The starting design is an 89-residue helical minibinder that lies with its second helix against a bacterial YdhG-like domain-containing protein. All structures and binding outcomes here are computed predictions, not measurements.

Target sequence: MSGLKTRPTDQKVSQFIDAVEPDQKRQDCWTMVEMMREITGSEPVMWGSSIVGFGTYTYVNTTKKPADWPITGFSPRKANLTLYVMPGFSQYDALMEKLGKHSTGVSCLYVKKLADIDLGILKELIRRSVEQMRATYPTR

Starting design: GLERELERLLRELARFSREIARFFARAFRSPRSLEILYDAFKHGAARLQAEAGDEMDAEDRRLLNAAHEVISRMVREARRRSGGRLYSR

Predicted starting complex, target first:
């Protein structure tokens, strides 16, 4: 990896979300803020230009230097709403089968809109992922 | 085998992320366990996907997912042979 590009910023999360279009995506962003705040006990913080993150964990990169990343979070993208589930999905097959319409990257869960998925299942997925991150890494 | 498959993926990954390719190359030469490699890959992939955002097209996303699957299989197989969590209690 090159140096870290994505860090916490002082940009107000409410101003970022208020600019999100269309209205349905903006409302989904506020739903995710409430869900992730409840799960983590952390207030949302902007990371870089477009990531709304909750909590922080620290890992040691290959140059033996500490690096920080959000424990969980989301980013409203043009094509989707991206949700960051940092352990990945291999331990959550039963939940993923029940979740609804989605796709995945390595630690990214992609949905078009929250109406396409079961929010109860999503909340449990995120709860388990945050628990796992807190058990695995230094967090704050 | 998995070694040849991994070499091919490393060449493809260098196309769009030199840092991820370096992680894999260093990990193979240096680390004592595949679990360290997998952890390093997950963090690098998460950052790459986050920083690339909408710039990452479907083909690049599929490549990254394929690399993850190969390494995940290597880790699962190594855990199975060494007793993993079930045998380490």
């Amino acid at each position: 990896m090159s140096g870290l590009k994505t860090r916490p910023t002082d940009q107000k999360v409410s101003q970022f979300i208020d600019a999100v279009e269309p209205d349905q995506k903006r409302q989904d962003c506020w739903t995710m803020v409430e869900m992730m705040r409840e799960i983590t006990g952390s207030e949302p913080v902007m990371w870089g230009s477009s990531i709304v993150g909750f909590g922080t964990y620290t890992y040691v990169n290959t140059t033996k230097k500490p690096a920080d990343w959000p424990i969980t979070g989301f980013s409203p993208r043009k094509a989707n709403l991206t949700l960051y589930v940092m352990p990945g999905f291999s331990q959550y097959d039963a939940l993923m089968e029940k979740l609804g319409k989605h796709s995945t990257g390595v630690s990214c869960l992609y949905v078009k809109k929250l109406a396409d998925i079961d929010l109860g299942i999503l909340k449990e997925l995120i709860r388990r992922s945050v628990e796992q991150m807190r058990a695995t890494y230094p967090t704050r | 085998g998995l070694e040849r498959e991994l070499e091919r993926l490393l060449r493809e990954l260098a196309r769009f992320s030199r840092e991820i390719a370096r992680f894999f190359a260093r990990a193979f030469r240096s680390p004592r366990s595949l679990e360290i490699l997998y952890d390093a890959f997950k963090h690098g992939a998460a950052r790459l996907q986050a920083e690339a955002g909408d710039e990452m097209d479907a083909e690049d996303r599929r490549l990254l997912n394929a690399a993850h699957e190969v390494i995940s299989r290597m880790v699962r197989e190594a855990r199975r042979r060494s007793g993993g969590r079930l045998y380490s209690r």

Along helix 2, binder D39 hydrogen-bonds to target Y137, and binder H43 nestles among target Y57, Y59 and Y137. Binder R47 and A50 rest on target W69, while binder E51 reaches target K5 and T6. The next loop and helix 3 add contacts nearby. Residues below belong to the binder unless marked as the target's. Each variant is made from the parent sequence, the best design so far, and its mutations are kept only if it improves on that parent.

Is the variant with Q49→K, A50→F, R61→L and N65→Y a better binder than the parent sequence?

Prediction: No, it is a far poorer one. The small A50 fits against target W69 and Y84, where a phenyl ring may lack room. Q49 against target C108 and the hydrogen bond from N65 to the target T104 backbone are also at stake. The variant cannot be placed reliably, so its new contacts are unknown.

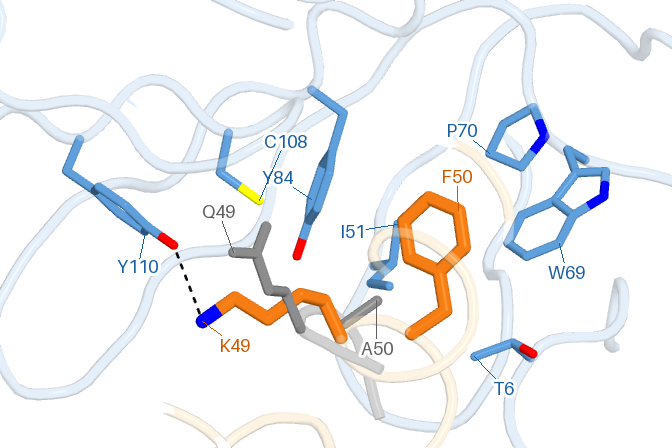
A50→F and Q49→K near target W69, Y84 and C108, with old side chains gray, new ones orange and target residues blue. These views use one predicted model apiece and draw its polar contacts as dashes; a bond that most other predictions lack is treated as absent in the text.

Would the R47→L and E51→R variant bind more weakly or more strongly?

Prediction: More weakly, most likely. In the parent, R47 lies on target L4 and W69, and E51 hydrogen-bonds to target T6 and the K5 backbone. No dependable complex emerges, but arginine is probably a poor substitute for a hydrogen-bond acceptor.

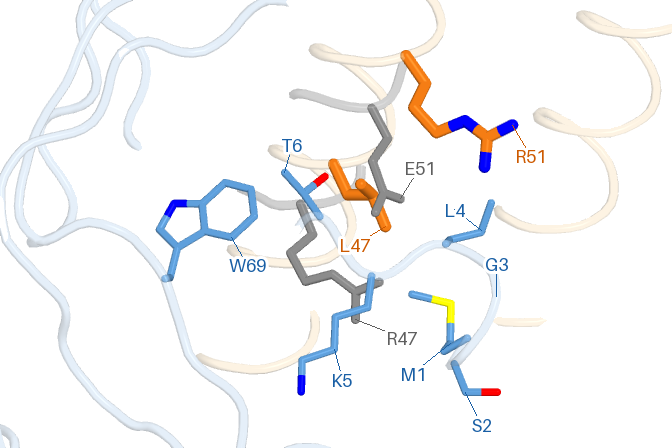
R47→L and E51→R beside target L4, K5, T6 and W69.

Do A45→L, E51→H, D54→W and R61→M favor binding or disfavor it?

Prediction: They strongly disfavor it. A45 sits against target V106 and D54 against target R77. Larger side chains may crowd both spots just as the E51 carboxylate is lost, though their placement is uncertain.

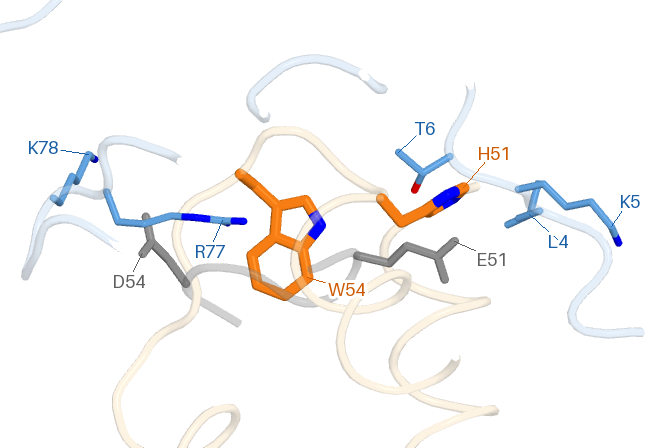
E51→H and D54→W with target K5, T6, R77 and K78.

What is the effect of E19→H and F41→M on binding?

Prediction: Negative. E19 on helix 1 has no lasting contact with the target, and F41 only grazes target V106. These contacts do not explain the loss, and the variant has no clear binding mode.

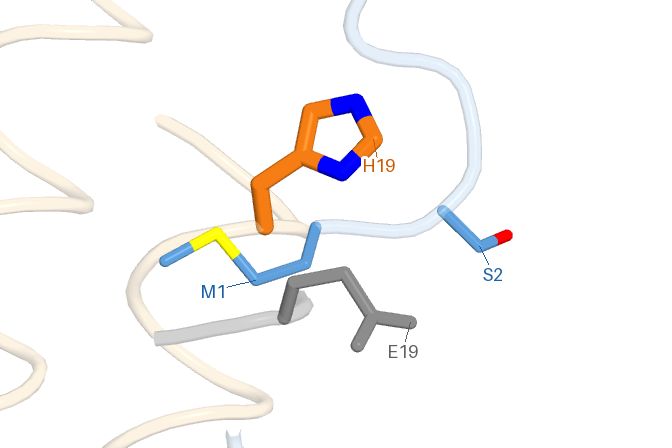
E19→H near target M1 and S2.

Is the H43→M and A50→V variant a better binder than its parent?

Prediction: No, it is much poorer. Methionine cannot reproduce the hydrogen bonds from H43 to target Y57 and Y137, and branched valine may fit badly against target W69 and Y84. The modelled complex is too uncertain to show either effect.

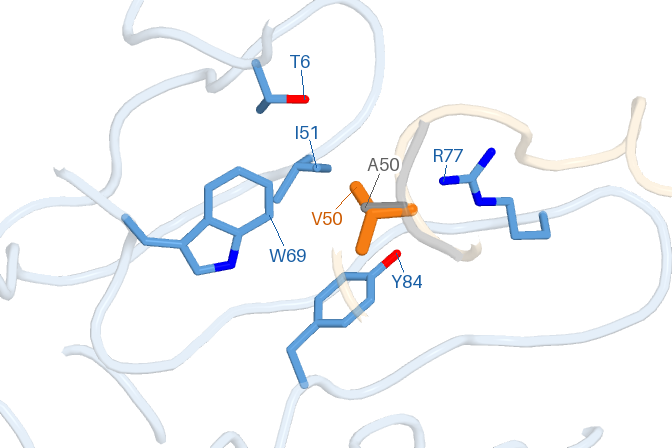
A50→V among target W69, R77 and Y84.

Would H43→Q, E51→G, G53→D and H68→M weaken or strengthen binding?

Prediction: Weaken it greatly, most likely. The variant gives up the ring among the target's tyrosines, the carboxylate at target T6 and the ring on target V106. Glycine may also loosen helix 2. No convincing arrangement takes their place.

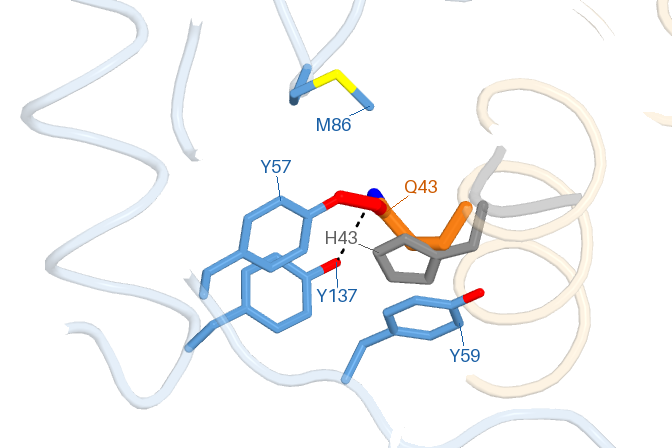
H43→Q among target Y57, Y59 and Y137.

Does pairing E19→F with D54→I favor binding or disfavor it?

Prediction: It disfavors it heavily. D54 lies against target R77, so isoleucine removes an acid from a basic neighborhood, while E19 has no stable contact to lose. That reading is tentative, since the variant's position is unresolved.

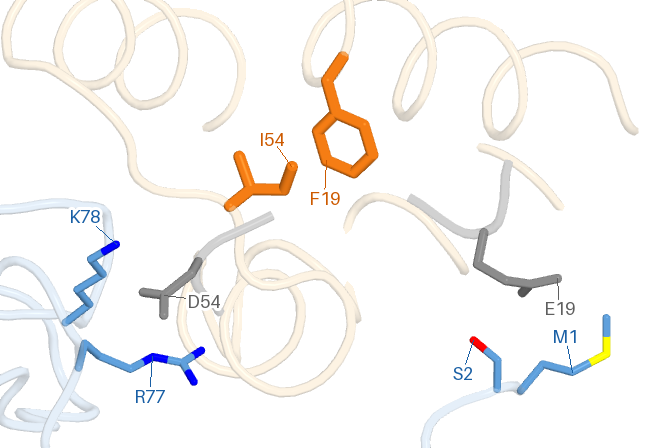
D54→I and E19→F with target R77, K78, M1 and S2.

How do E19→R, D39→N, D54→A and L64→V affect binding?

Prediction: Negatively. Three acids disappear, including the partners of target Y137 and R77, while L64 only brushes target V106. Lost polar contacts are a plausible cause, but there is no trustworthy structure to check.

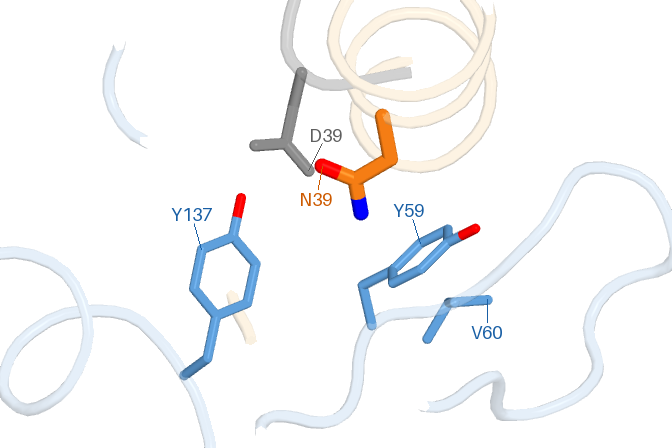
D39→N near target Y59, V60 and Y137.

Do F23→M, F41→R, R47→K and E51→D make a better binder?

Prediction: No, a far poorer one. The mutations at 47 and 51 preserve charge but shorten the side chains facing target W69 and T6. Reach may therefore matter, although the fit is unresolved and the two lost phenylalanines could also affect the fold.

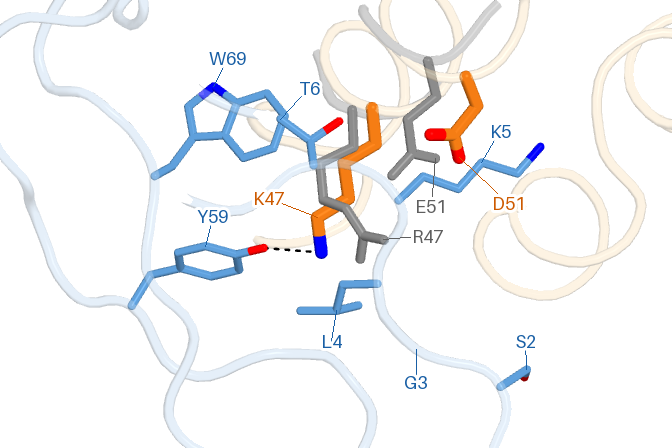
R47→K and E51→D beside target L4, K5, T6 and W69.

Would the variant with F23→L, H43→M, G53→Y and R61→M bind more weakly or more strongly?

Prediction: Far more weakly, most likely. The histidine that bonds to target Y57 and Y137 is again removed, and tyrosine replaces a flexible loop glycine near target R77. Either could hurt, but where the new side chains settle is unclear.

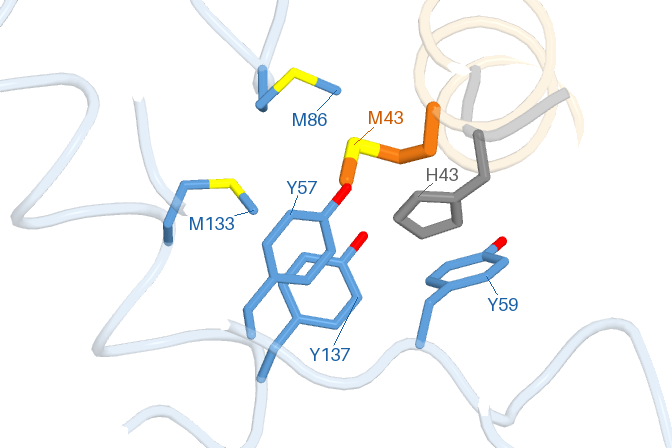
H43→M among target Y57, Y59, M86 and Y137.

Do E5→L, G44→A, D60→L and V70→T favor binding or disfavor it?

Prediction: They favor it. Of the four, only A44 reaches the target, lightly touching its L4 and T62 where glycine had no regular contact. Elsewhere, F23 now meets target L4 and R26 meets target T63. Alanine may steady helix 2, though no single mutation can be credited. All four enter the parent sequence.

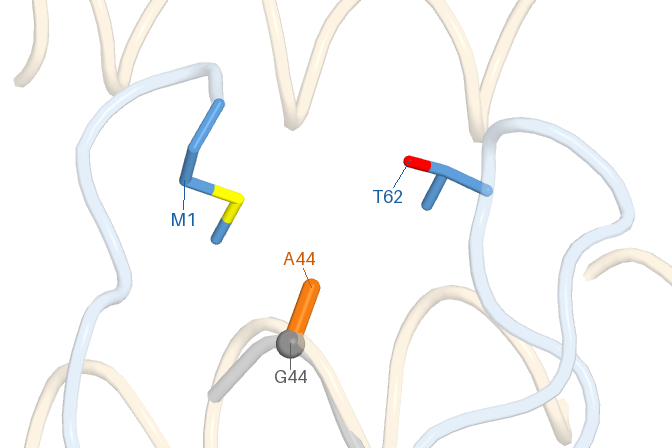
G44→A near target M1 and T62.

What is the effect of R26→P, D39→E, R47→K and R89→H on binding?

Prediction: Strongly negative. In this parent, R47 hydrogen-bonds to target Y59 and the target T6 backbone. Lysine keeps target Y59 and W69 but loses target T6 and L4. Proline gives up target T63 and may distort helix 1. E39 still bonds to target Y137, and position 89 stays off the interface.

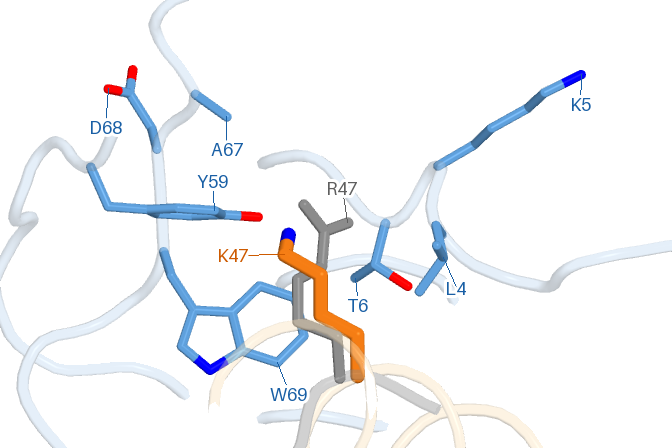
R47→K with target L4, T6, Y59 and W69.

Is the variant with R26→E, D39→N, A45→G and L64→V a better binder than the parent sequence?

Prediction: No, it is much poorer. The charge beside target T63 is reversed, the partner of target Y137 is neutralized, and a methyl group on target V106 is removed. These changes may add up, but the resulting complex is too doubtful to interpret.

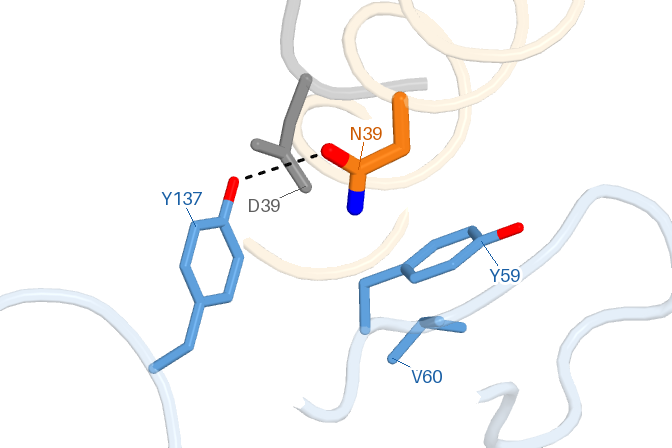
D39→N beside target Y59, V60 and Y137.

Would R26→Y, H43→W, R47→N and D54→F weaken or strengthen binding?

Prediction: Weaken it sharply, most likely. Tryptophan may be too large for the space among the target's tyrosines, and asparagine too short to bridge target T6 and Y59. The bond from D54 to the target K78 backbone is also at risk. The variant finds no well-defined position.

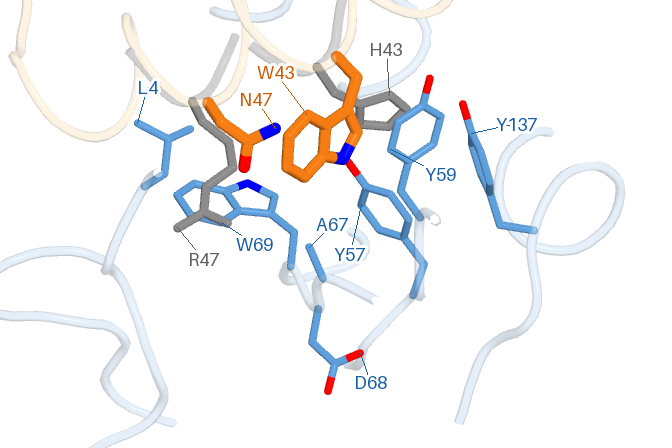
R47→N and H43→W among target Y57, Y59, W69 and Y137.

Do L37→E and E69→S favor binding or disfavor it?

Prediction: They favor it. L37 has no regular target partner, whereas E37 forms a salt bridge with target K64. Helix 1 trades contacts too: E19 leaves target S2 to hydrogen-bond with target T62, while F23 and R26 lose their packing on target L4 and T63. Position 69 stays off the interface, making the salt bridge the likelier, though unproven, cause. Both mutations are kept.

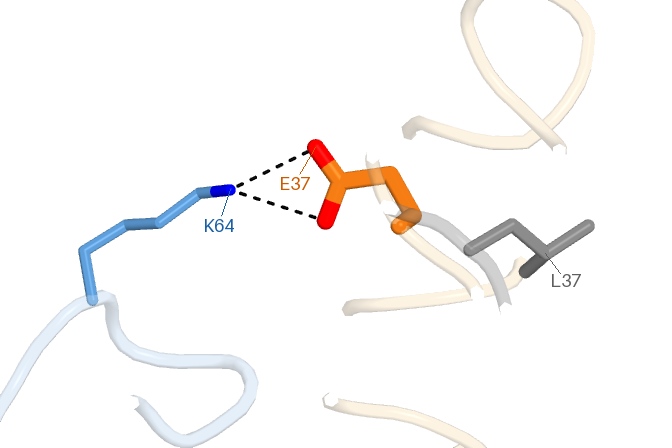
L37→E beside target K64.

What do L5→R, K42→R, A46→L and H68→F do to binding?

Prediction: The effect is positive. K42 only skims the surface, but R42 hydrogen-bonds to target Y137 and the target M86 backbone and rests on target P87. A46 touches only target V106, while the larger L46 also reaches target W69 and S107, probably burying more nonpolar surface. F68 stays on target V106, and position 5 makes no contact. Elsewhere, R22 gains a hydrogen bond to target T62, while E19 and D54 each lose one. All four mutations carry forward.

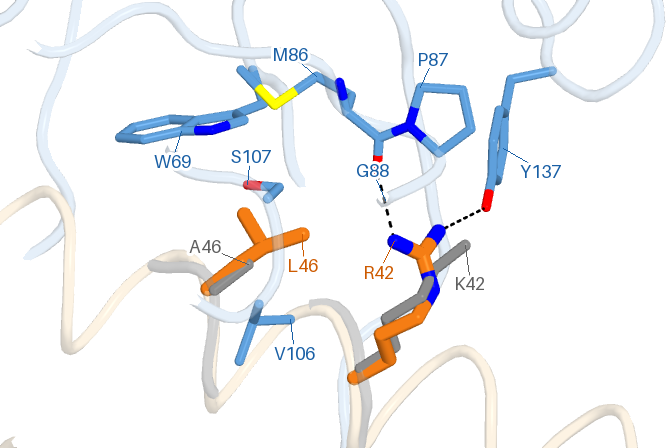
K42→R and A46→L with target W69, M86, P87, V106 and Y137.

Is the R5→E and L46→A variant a better binder than the parent sequence?

Prediction: No, it is far poorer. Alanine keeps target V106 but loses target W69 and S107, and R42 swaps its bond to target Y137 for one to target S107. This suggests that leucine fills a valuable space, although the charge reversal at position 5, away from the interface, may contribute.

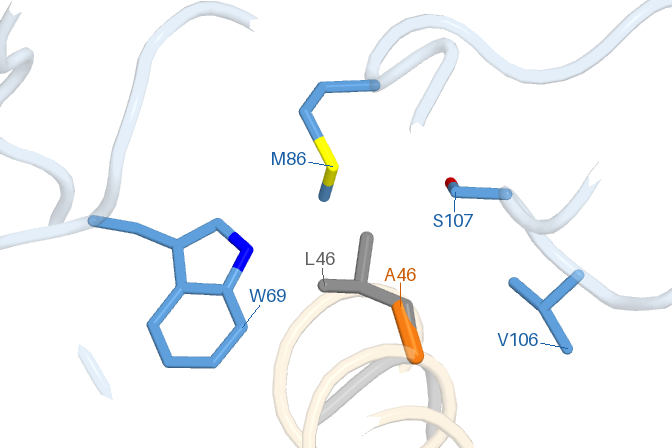
L46→A near target W69, V106 and S107.

Would the variant with R26→P, S30→E, R47→H and F68→H bind more weakly or more strongly?

Prediction: Much more weakly, most likely. H47 keeps target Y59 and W69 but lacks arginine's bonds to the backbone of target T6 and D68. Positions 19, 22 and 26 all lose target T62, perhaps because proline disturbs helix 1. H68 still meets target V106, and position 30 has no partner. New contacts from R42, R61 and N65 apparently do not compensate.

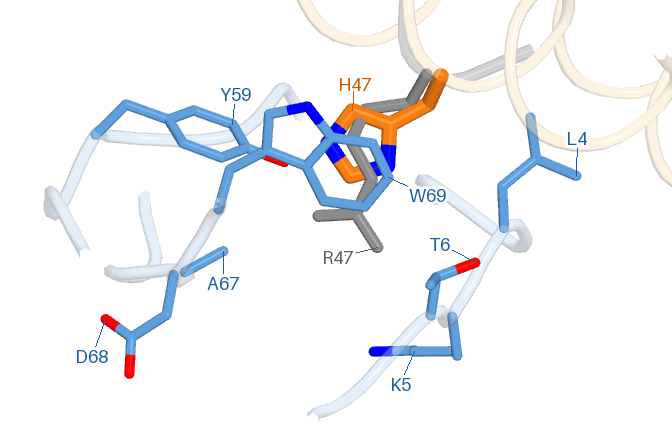
R47→H with target T6, Y59, D68 and W69.

The best design overall carries E5→R (by way of leucine), L37→E, K42→R, G44→A, A46→L, D60→L, H68→F, E69→S and V70→T, and is predicted to bind far better than the start.

Final design: GLERRLERLLRELARFSREIARFFARAFRSPRSLEIEYDAFRHAALRLQAEAGDEMDAELRRLLNAAFSTISRMVREARRRSGGRLYSR

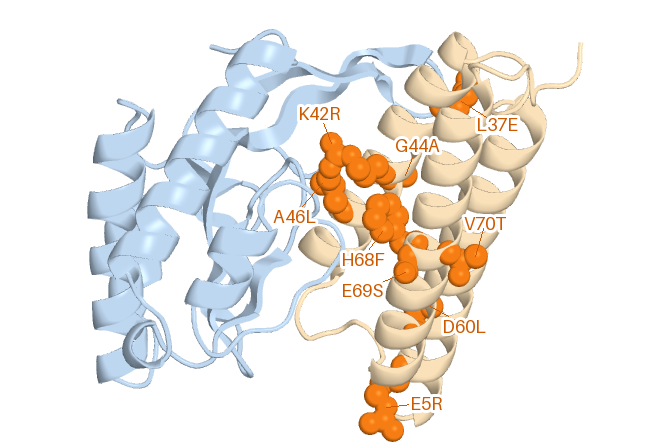
The final complex, with the target pale blue, the binder pale orange and side chains that differ from the start as orange spheres.

What does this target want from a binder?

The predictions favor an interface carried by helix 2, although each position's role is inferred from mutations made in groups. At its center, they favor leucine at 46 against target W69 and V106, a small alanine at 50 against target W69 and Y84, and histidine at 43 to both pack and hydrogen-bond among the target's tyrosines. Arginines at 42 and 47 supply the reach and hydrogen-bond donors to engage the target's backbone.

Around that center, the predictions favor acids at 37, 39, 51 and 54, facing target K64, Y137, T6 and the R77–K78 pair, respectively. Long polar side chains at 19, 22 and 26 hold target T62, and a ring at 68 covers target V106. They argue against proline in helix 1, glycine in helix 2, replacing H43, shortening the side chain at 46, 47 or 51, enlarging A50, and putting a hydrophobic residue at 54.